A nanobody against a Leminorella grimontii protein

The binder covers a stretch of strands and adjoining loops on a nucleotide modification associated domain-containing protein from Leminorella grimontii, a surface mixing charged and aromatic side chains. Every structure and every effect on binding described here comes from computation, not experiment.

Target: MSLASYDQPDLQPFSFPAGWYIRSNRFTTLNPEALGPSDWEKPLFLFEDIAQFEFLTNGDRWTIDVGYYPEDSPEGAFGCYLIKNVDWQEPEDEFRSRSQPEAAKKIQLWIDRISGEK

Starting nanobody: DVQLVESGGGLVQPGGSLRLSCAASGDTISSYDMGWYRQAPGKQRELVATITYEGFIYYADSVKGRFTISRDNAKNTVYLQMNSLRPEDTAVYYCNALGSGFRSRAQTYWGQGTLVTVSS

Backbone model:
Amino acid sequence: MSLASYDQPDLQPFSFPAGWYIRSNRFTTLNPEALGPSDWEKPLFLFEDIAQFEFLTNGDRWTIDVGYYPEDSPEGAFGCYLIKNVDWQEPEDEFRSRSQPEAAKKIQLWIDRISGEK
Amino acid sequence: DVQLVESGGGLVQPGGSLRLSCAASGDTISSYDMGWYRQAPGKQRELVATITYEGFIYYADSVKGRFTISRDNAKNTVYLQMNSLRPEDTAVYYCNALGSGFRSRAQTYWGQGTLVTVSS
Repeated sequence: MSLASYDQPDLQPFSFPAGWYIRSNRFTTLNPEALGPSDWEKPLFLFEDIAQFEFLTNGDRWTIDVGYYPEDSPEGAFGCYLIKNVDWQEPEDEFRSRSQPEAAKKIQLWIDRISGEK
Repeated sequence: DVQLVESGGGLVQPGGSLRLSCAASGDTISSYDMGWYRQAPGKQRELVATITYEGFIYYADSVKGRFTISRDNAKNTVYLQMNSLRPEDTAVYYCNALGSGFRSRAQTYWGQGTLVTVSS
């Protein structure tokens, strides 16, 4: 049935300067580090395809890719990747953390850096 | 897996036109971001144009207004119409397909390239 009935935390309020394109965004404020054992017995929607944000400038395509690996697992973590021009084999940067606030901070730093490069 | 074969490259005079084709096989391209990249001798590969599976289109500033990317999902083919060609457009042009998966499952596929030479 419809997934619309689930109670989900709000989306992380990233600051996107002009030029960013949101291909998908399911990155909420849910913090895996703050969850207890019983929380993991329910769907948390910590998928491998949480979010993709793109910025296209000066002949470069920048992609921020965010997932949780393995999905909905207490042993998992956010995997965050900064990709230039579809070079998924050699990310420009990557960051792995179980902490939602740490992942959010890193992602915002990337947004700000790429936006300033013009 | 997707196999990509470019064609349509050649020698052309400045101001001329060429149409590149990228024929895909092994999977349908309807769920792929498709793109054209180029690499001149001694330079890094650079993005020329991309068309996402949603239909969003981007062009590098150096080609905007002169080049047009398009896709024909029924023919499983992507095109690059190149008009008003300049010597600085001389490069090997590569077709790229990016699968719709995220993260460690993102798969990128490249063609062998087709040479475009713009010279008098």

Numbering runs sequentially along each chain, not by an antibody scheme. Replaced residues are always the binder's, and the residues they touch are the target's.

1. We begin with Y58V/F102R/R103Q. In CDR2, Y58 rests on L56; in CDR3, F102 lies against D49, A51, Q52 and D65, while R103 meets Y69 and Y81 and hydrogen-bonds to the E48 backbone. The variant is predicted to be strongly affinity-lowering, so the starting design remains the running best. No reliable pose emerges, and the loss cannot be assigned to one replacement.

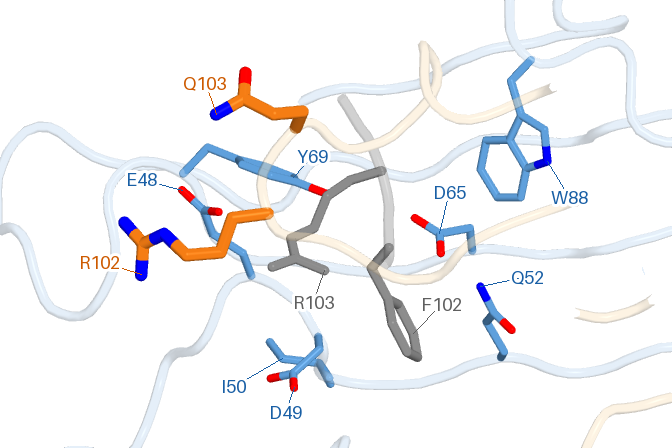
F102R/R103Q overlaid on the earlier pose near target E48, D49 and Y69, with old side chains gray, new ones orange and target residues blue. These views use one predicted model apiece and draw its polar contacts as dashes; the text follows the consensus of the predictions, so the two can differ.

2. Y58G/R103F/A106R revisits Y58 and R103 and changes CDR3's A106, which touches W88. Compared with the running best, this binder shows a predicted gain in affinity and is carried forward. F103 settles among Y81, I83, W88 and P91, with a backbone hydrogen bond to D65. R106 keeps the W88 contact despite nearby positive R23 and R61, G58 only grazes L56, and binder N96 reaches V86. Fitting a ring into that hydrophobic patch plausibly helps, though it is not tested alone.

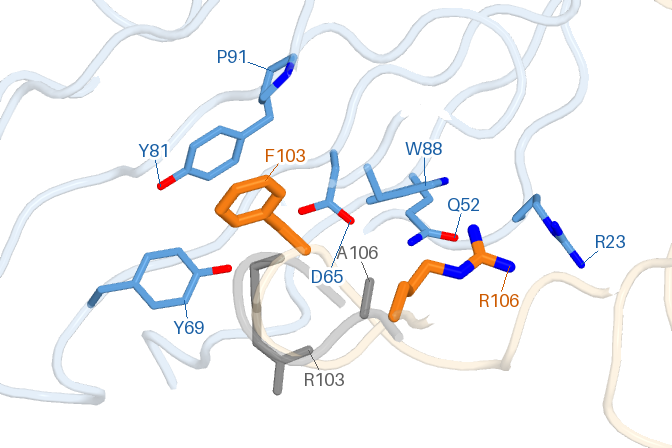
R103F/A106R beside target Y81, W88, P91 and R23.

3. D33Q/R106T changes CDR1's D33, which forms salt bridges with R23 and R61 near the like-charged target E54, and R106, lying on W88. Following these replacements, the binder is predicted to bind much more weakly, and we discard them. The complex is too uncertain to read, but neutral glutamine cannot form salt bridges, a likely cost.

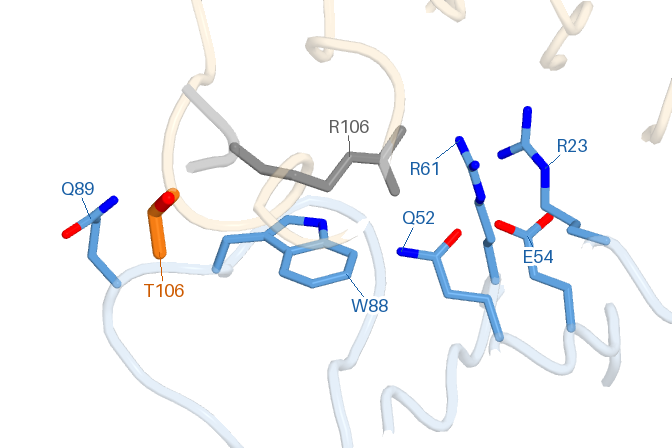
R106T overlaid on the earlier pose near target R23, R61 and W88.

4. L98W/G101S alters CDR3, where L98 touches V86 and the G101 backbone hydrogen-bonds to Q52. In their presence, modelled binding appears greatly diminished, and neither is kept. There is no dependable pose; tryptophan may be too bulky, or the loop may need glycine's backbone freedom.

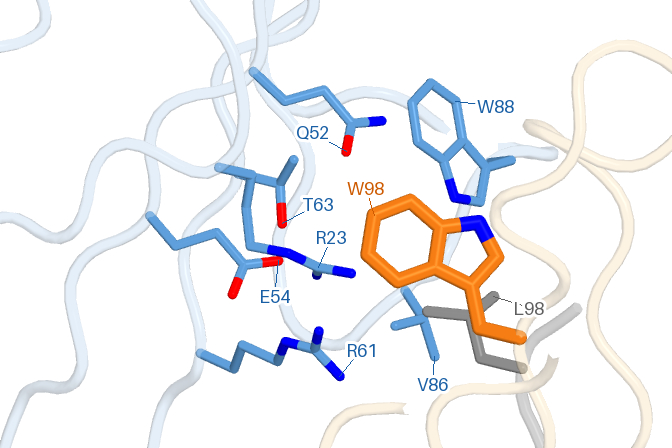
L98W near target V86 and W88.

5. F102I/R106K replaces the ring lying across D49, A51, Q52 and D65, and the arginine on W88. The variant is predicted to be roughly affinity-preserving, leaving the running best unchanged. I102 moves to E48, K106 stays on W88, and the backbone bonds from binder G101 to Q52 and binder F103 to D65 disappear. Lysine also shows no close approach to R23 and R61, which may offset those losses.

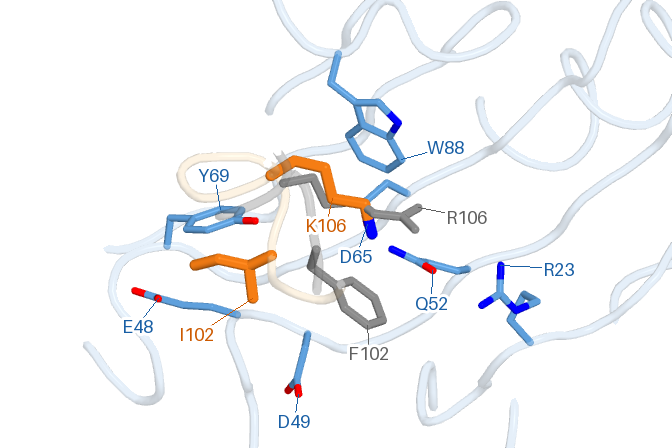
F102I/R106K near target E48, D49 and W88.

6. T52H/F56N turns to CDR2, where T52 touches R23 and F56 touches Y21. Against the running best, the variant shows a computed gain in affinity and takes its place. H52 contacts both Y21 and R23 and hydrogen-bonds to target E54 and R61. N56 stays against Y21, and binder R106 gains a backbone bond to Q89. Histidine can both donate and accept hydrogen bonds, which probably suits this mixed-charge patch, although asparagine may contribute too.

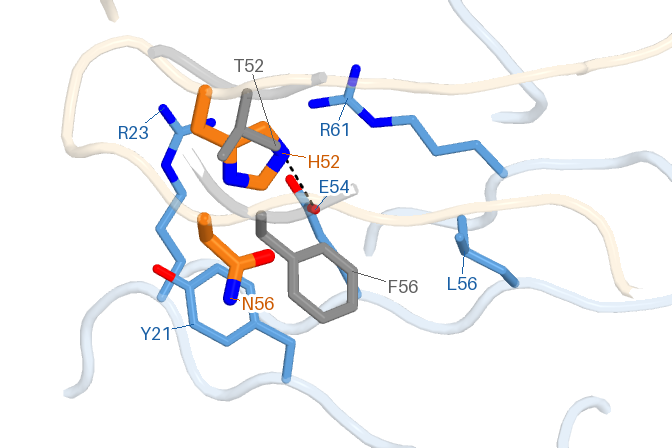
T52H/F56N beside target Y21, R23, E54 and R61.

7. L98R/S104A changes L98, now against W88, and S104, a CDR3 residue with no consistent partner. With these replacements, the binder is expected to bind far more weakly, so both are dropped. No trustworthy pose results. Since tryptophan at 98 also accompanied a large loss, I suspect this spot prefers a moderately sized nonpolar side chain.

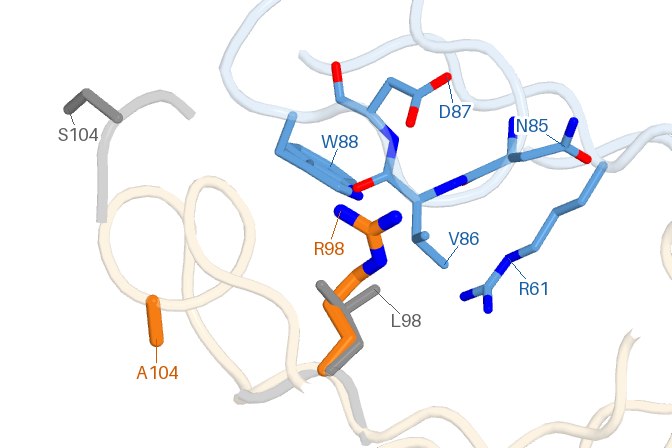
L98R/S104A overlaid on the earlier pose near target V86, D87 and W88.

8. Y53S/F103M replaces CDR2's Y53, which only brushes R23, and F103, nestled among Y81, I83, W88 and P91. Predicted binding appears essentially unaffected, and the running best stands. S53 hydrogen-bonds to R23, which binder E54 also now lies against. M103 bonds to D65 through its backbone but keeps only Y81 from the hydrophobic patch. Polar gains may balance the lost packing.

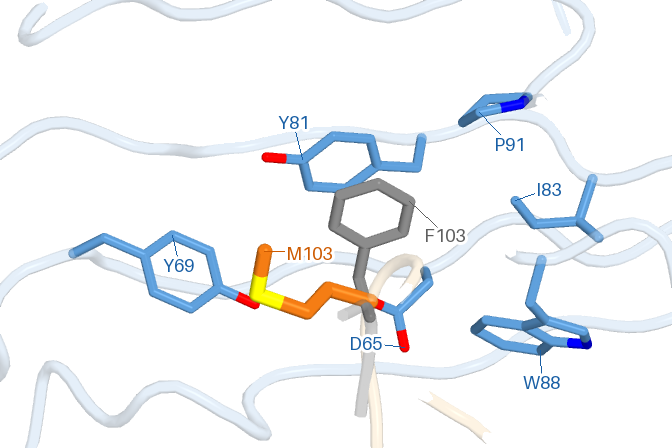
F103M near target D65, Y81 and W88.

9. H52N/N56M/R106L changes H52, bonded to target E54 and R61; N56, against Y21; and R106, on W88 with a backbone bond to Q89. The variant is predicted to be severely affinity-lowering and is set aside. Its placement is unreliable. Losing the histidine could matter, as could losing the long basic side chain that lysine preserved at 106 in round 5.

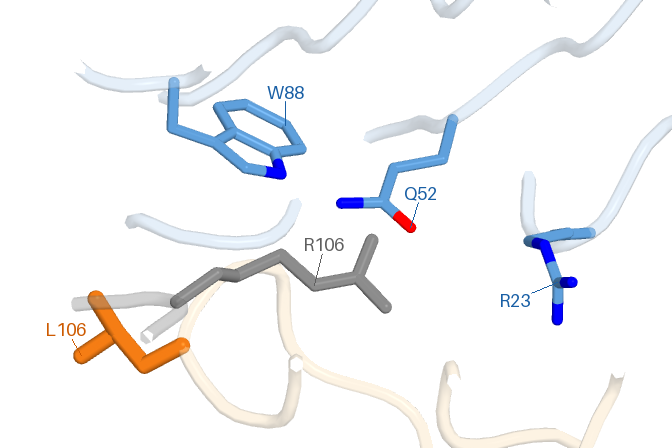
R106L near target R23, Q52 and W88.

10. G58N/G101E/F103L replaces G58, at the edge of L56; G101, bonded to Q52; and F103 in its hydrophobic patch. Relative to the running best, the model shows a large loss of affinity, and nothing carries forward. Without a credible pose I can only infer that a glycine matters, or that glutamate is unwelcome near the target's acidic D49 and D65.

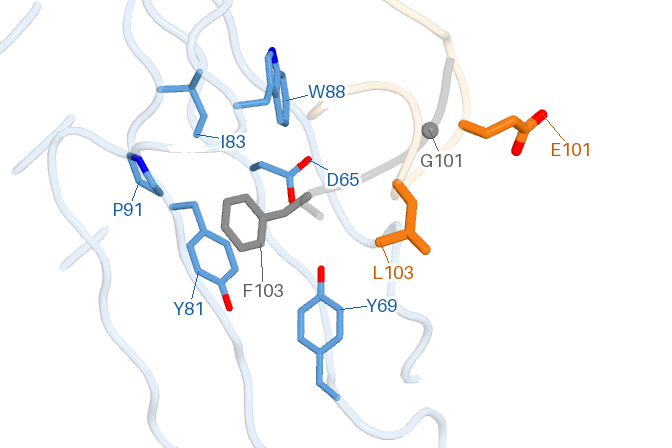
F103L/G101E overlaid on the earlier pose near target D65, Y69 and Y81.

11. S104P/T108S changes two CDR3 residues: S104, without a steady partner, and T108, against V86. This binder is predicted to bind more strongly and becomes the running best. P104 skims Q89 and S108 stays on V86. Elsewhere in the binder, H52 closes against target E54, L98 meets V86, and F103 adds a backbone bond to Y69. The new side chains add little directly, so proline may act by steadying the loop.

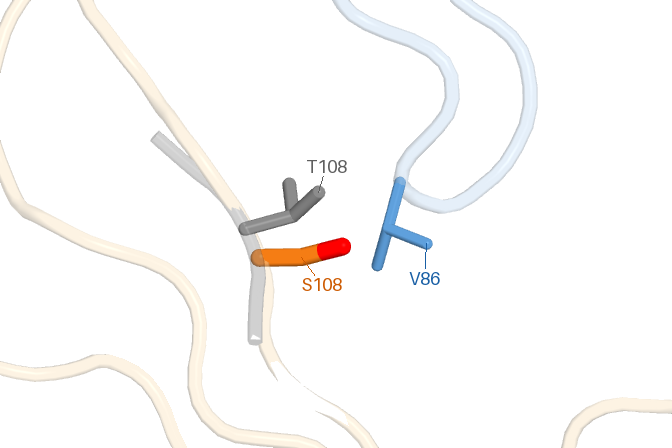
T108S beside target V86.

12. G58Y/N96R/P104H restores tyrosine near L56 and replaces N96, on V86 at the base of CDR3, and P104, near Q89. Computed binding appears sharply diminished, and we keep none of them. No convincing complex forms. Arginine may crowd V86, or the loop may miss its proline; tyrosine at 58 was compatible with the starting pose.

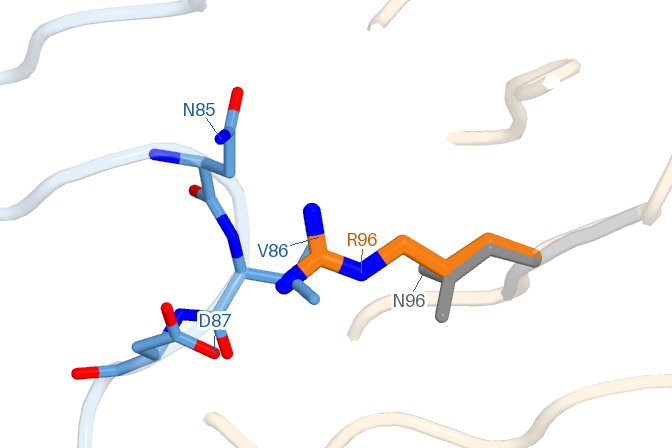
N96R overlaid on the earlier pose near target N85, V86 and D87.

13. F102L/F103L removes both CDR3 rings, one across D49, A51, Q52 and D65, the other against Y81, W88 and P91. The variant is predicted to be about affinity-preserving and is not adopted. L102 has no lasting contact, L103 shifts to D49 and Y69, and binder P104 moves onto Y69 and Y81. Binder T50 reaches R61 as D33 loses its salt bridge there. The loop seems to compensate by repacking, so F103L alone probably does not explain round 10.

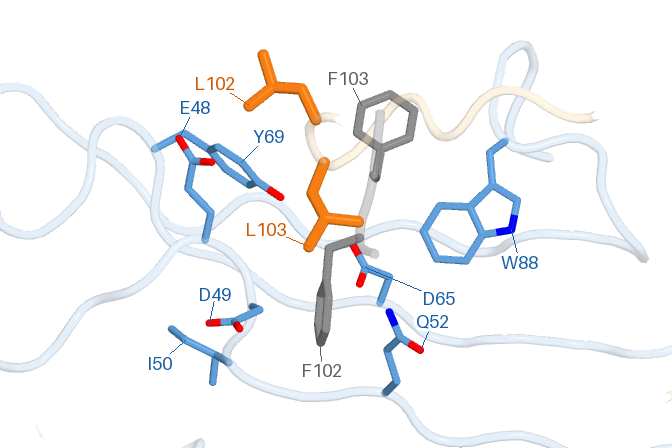
F102L/F103L near target D49, D65 and Y69.

14. Y53V/S100V/R105N replaces Y53, marginally touching R23, and two CDR3 residues: S100, with no regular contact, and R105, salt-bridged to E48. Compared with the running best, which stays, predicted affinity shows no real change. Both valines merely graze R23, and N105 finds no partner. The E48 salt bridge therefore seems dispensable here.

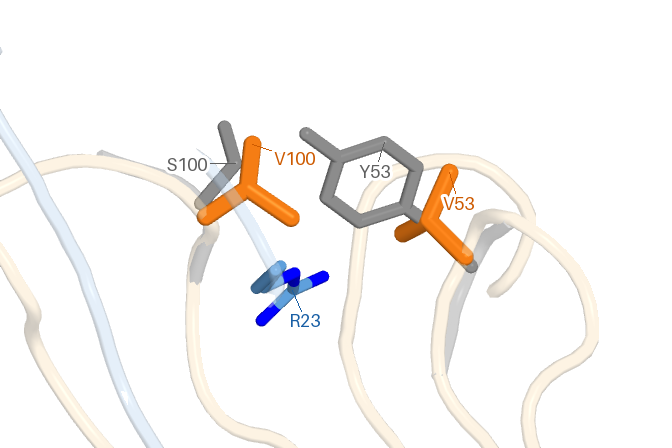
Y53V/S100V near target R23.

15. H52T/N56F reverses round 6, replacing H52, which contacts Y21, R23 and target E54, and N56, on Y21. The binder is now predicted to bind more weakly, so the reversal is rejected. T52 touches only R23, without the hydrogen bond to target E54, and F56 makes no stable contact. This supports the histidine and asparagine as a pair without separating their contributions.

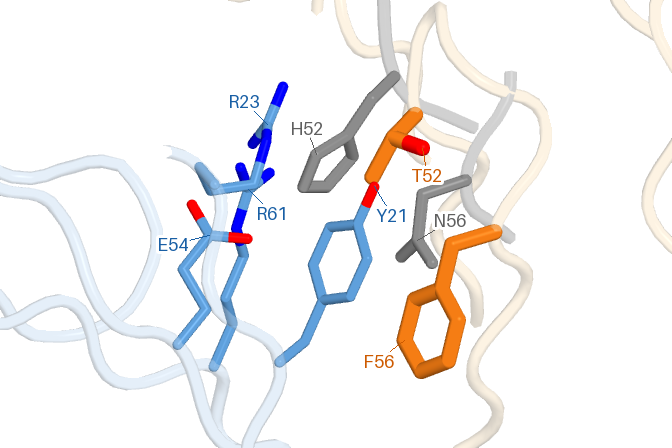
H52T/N56F near target Y21, R23 and E54.

16. N96F/F102V changes N96, on V86, and F102, across D49, A51, Q52 and D65. Modelled binding appears diminished, and the running best is retained. F96 still touches V86, while V102 meets E48, D49 and D65. Binder Y37 trades its V86 contact for a hydrogen bond to N85, binder L47 reaches G59, and binder H52 loses its packing against target E54. Since isoleucine and leucine were tolerated at 102, either valine is too small or the ring at 96 disturbs the fit.

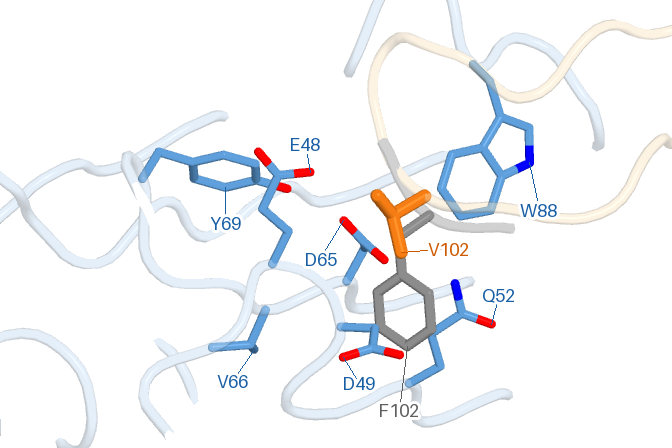
F102V near target E48, D49 and D65.

The overall best is the round 11 design, carrying T52H/F56N/Y58G/R103F/S104P/A106R/T108S. It has a confidently modelled interface and is predicted to bind far better than the start.

Final nanobody: DVQLVESGGGLVQPGGSLRLSCAASGDTISSYDMGWYRQAPGKQRELVATIHYEGNIGYADSVKGRFTISRDNAKNTVYLQMNSLRPEDTAVYYCNALGSGFFPRRQSYWGQGTLVTVSS

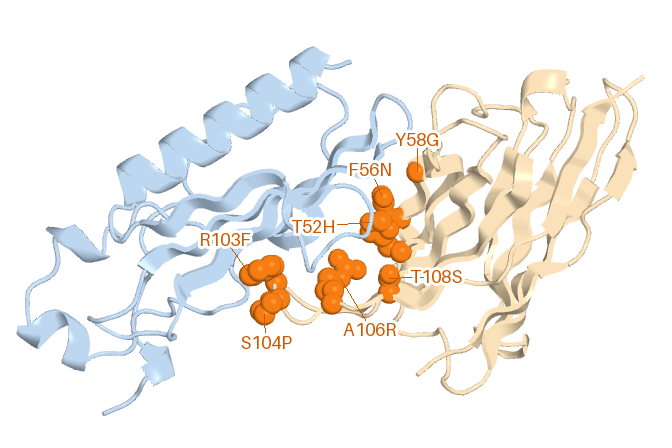
The final complex, with the target pale blue, the binder pale orange and side chains that differ from the start as orange spheres.

The predictions favor a binder that engages both the charged and the hydrophobic parts of this surface. At target Y21, R23, E54 and R61, they favor acidic binder residues at 33 and 54 for salt bridges, and a hydrogen-bonding histidine at 52 paired with asparagine at 56. At target Y81, W88 and P91, they favor a hydrophobic residue at binder 103, with phenylalanine covering the patch most fully. Around target V86 and W88, they favor leucine at 98, modest side chains at 96 and 108, and a long basic one at 106, alongside framework Y37 and W110.

Glycines at binder 58 and 101 and proline at 104 look worth keeping, whereas 53, 100 and 105 seem permissive, and 102 accepts sizeable hydrophobic residues. The predictions argue against neutralizing binder D33, putting bulk or charge at 96 or 98, and shortening 106 to an uncharged residue, although each of these warnings rests on replacements made in combination.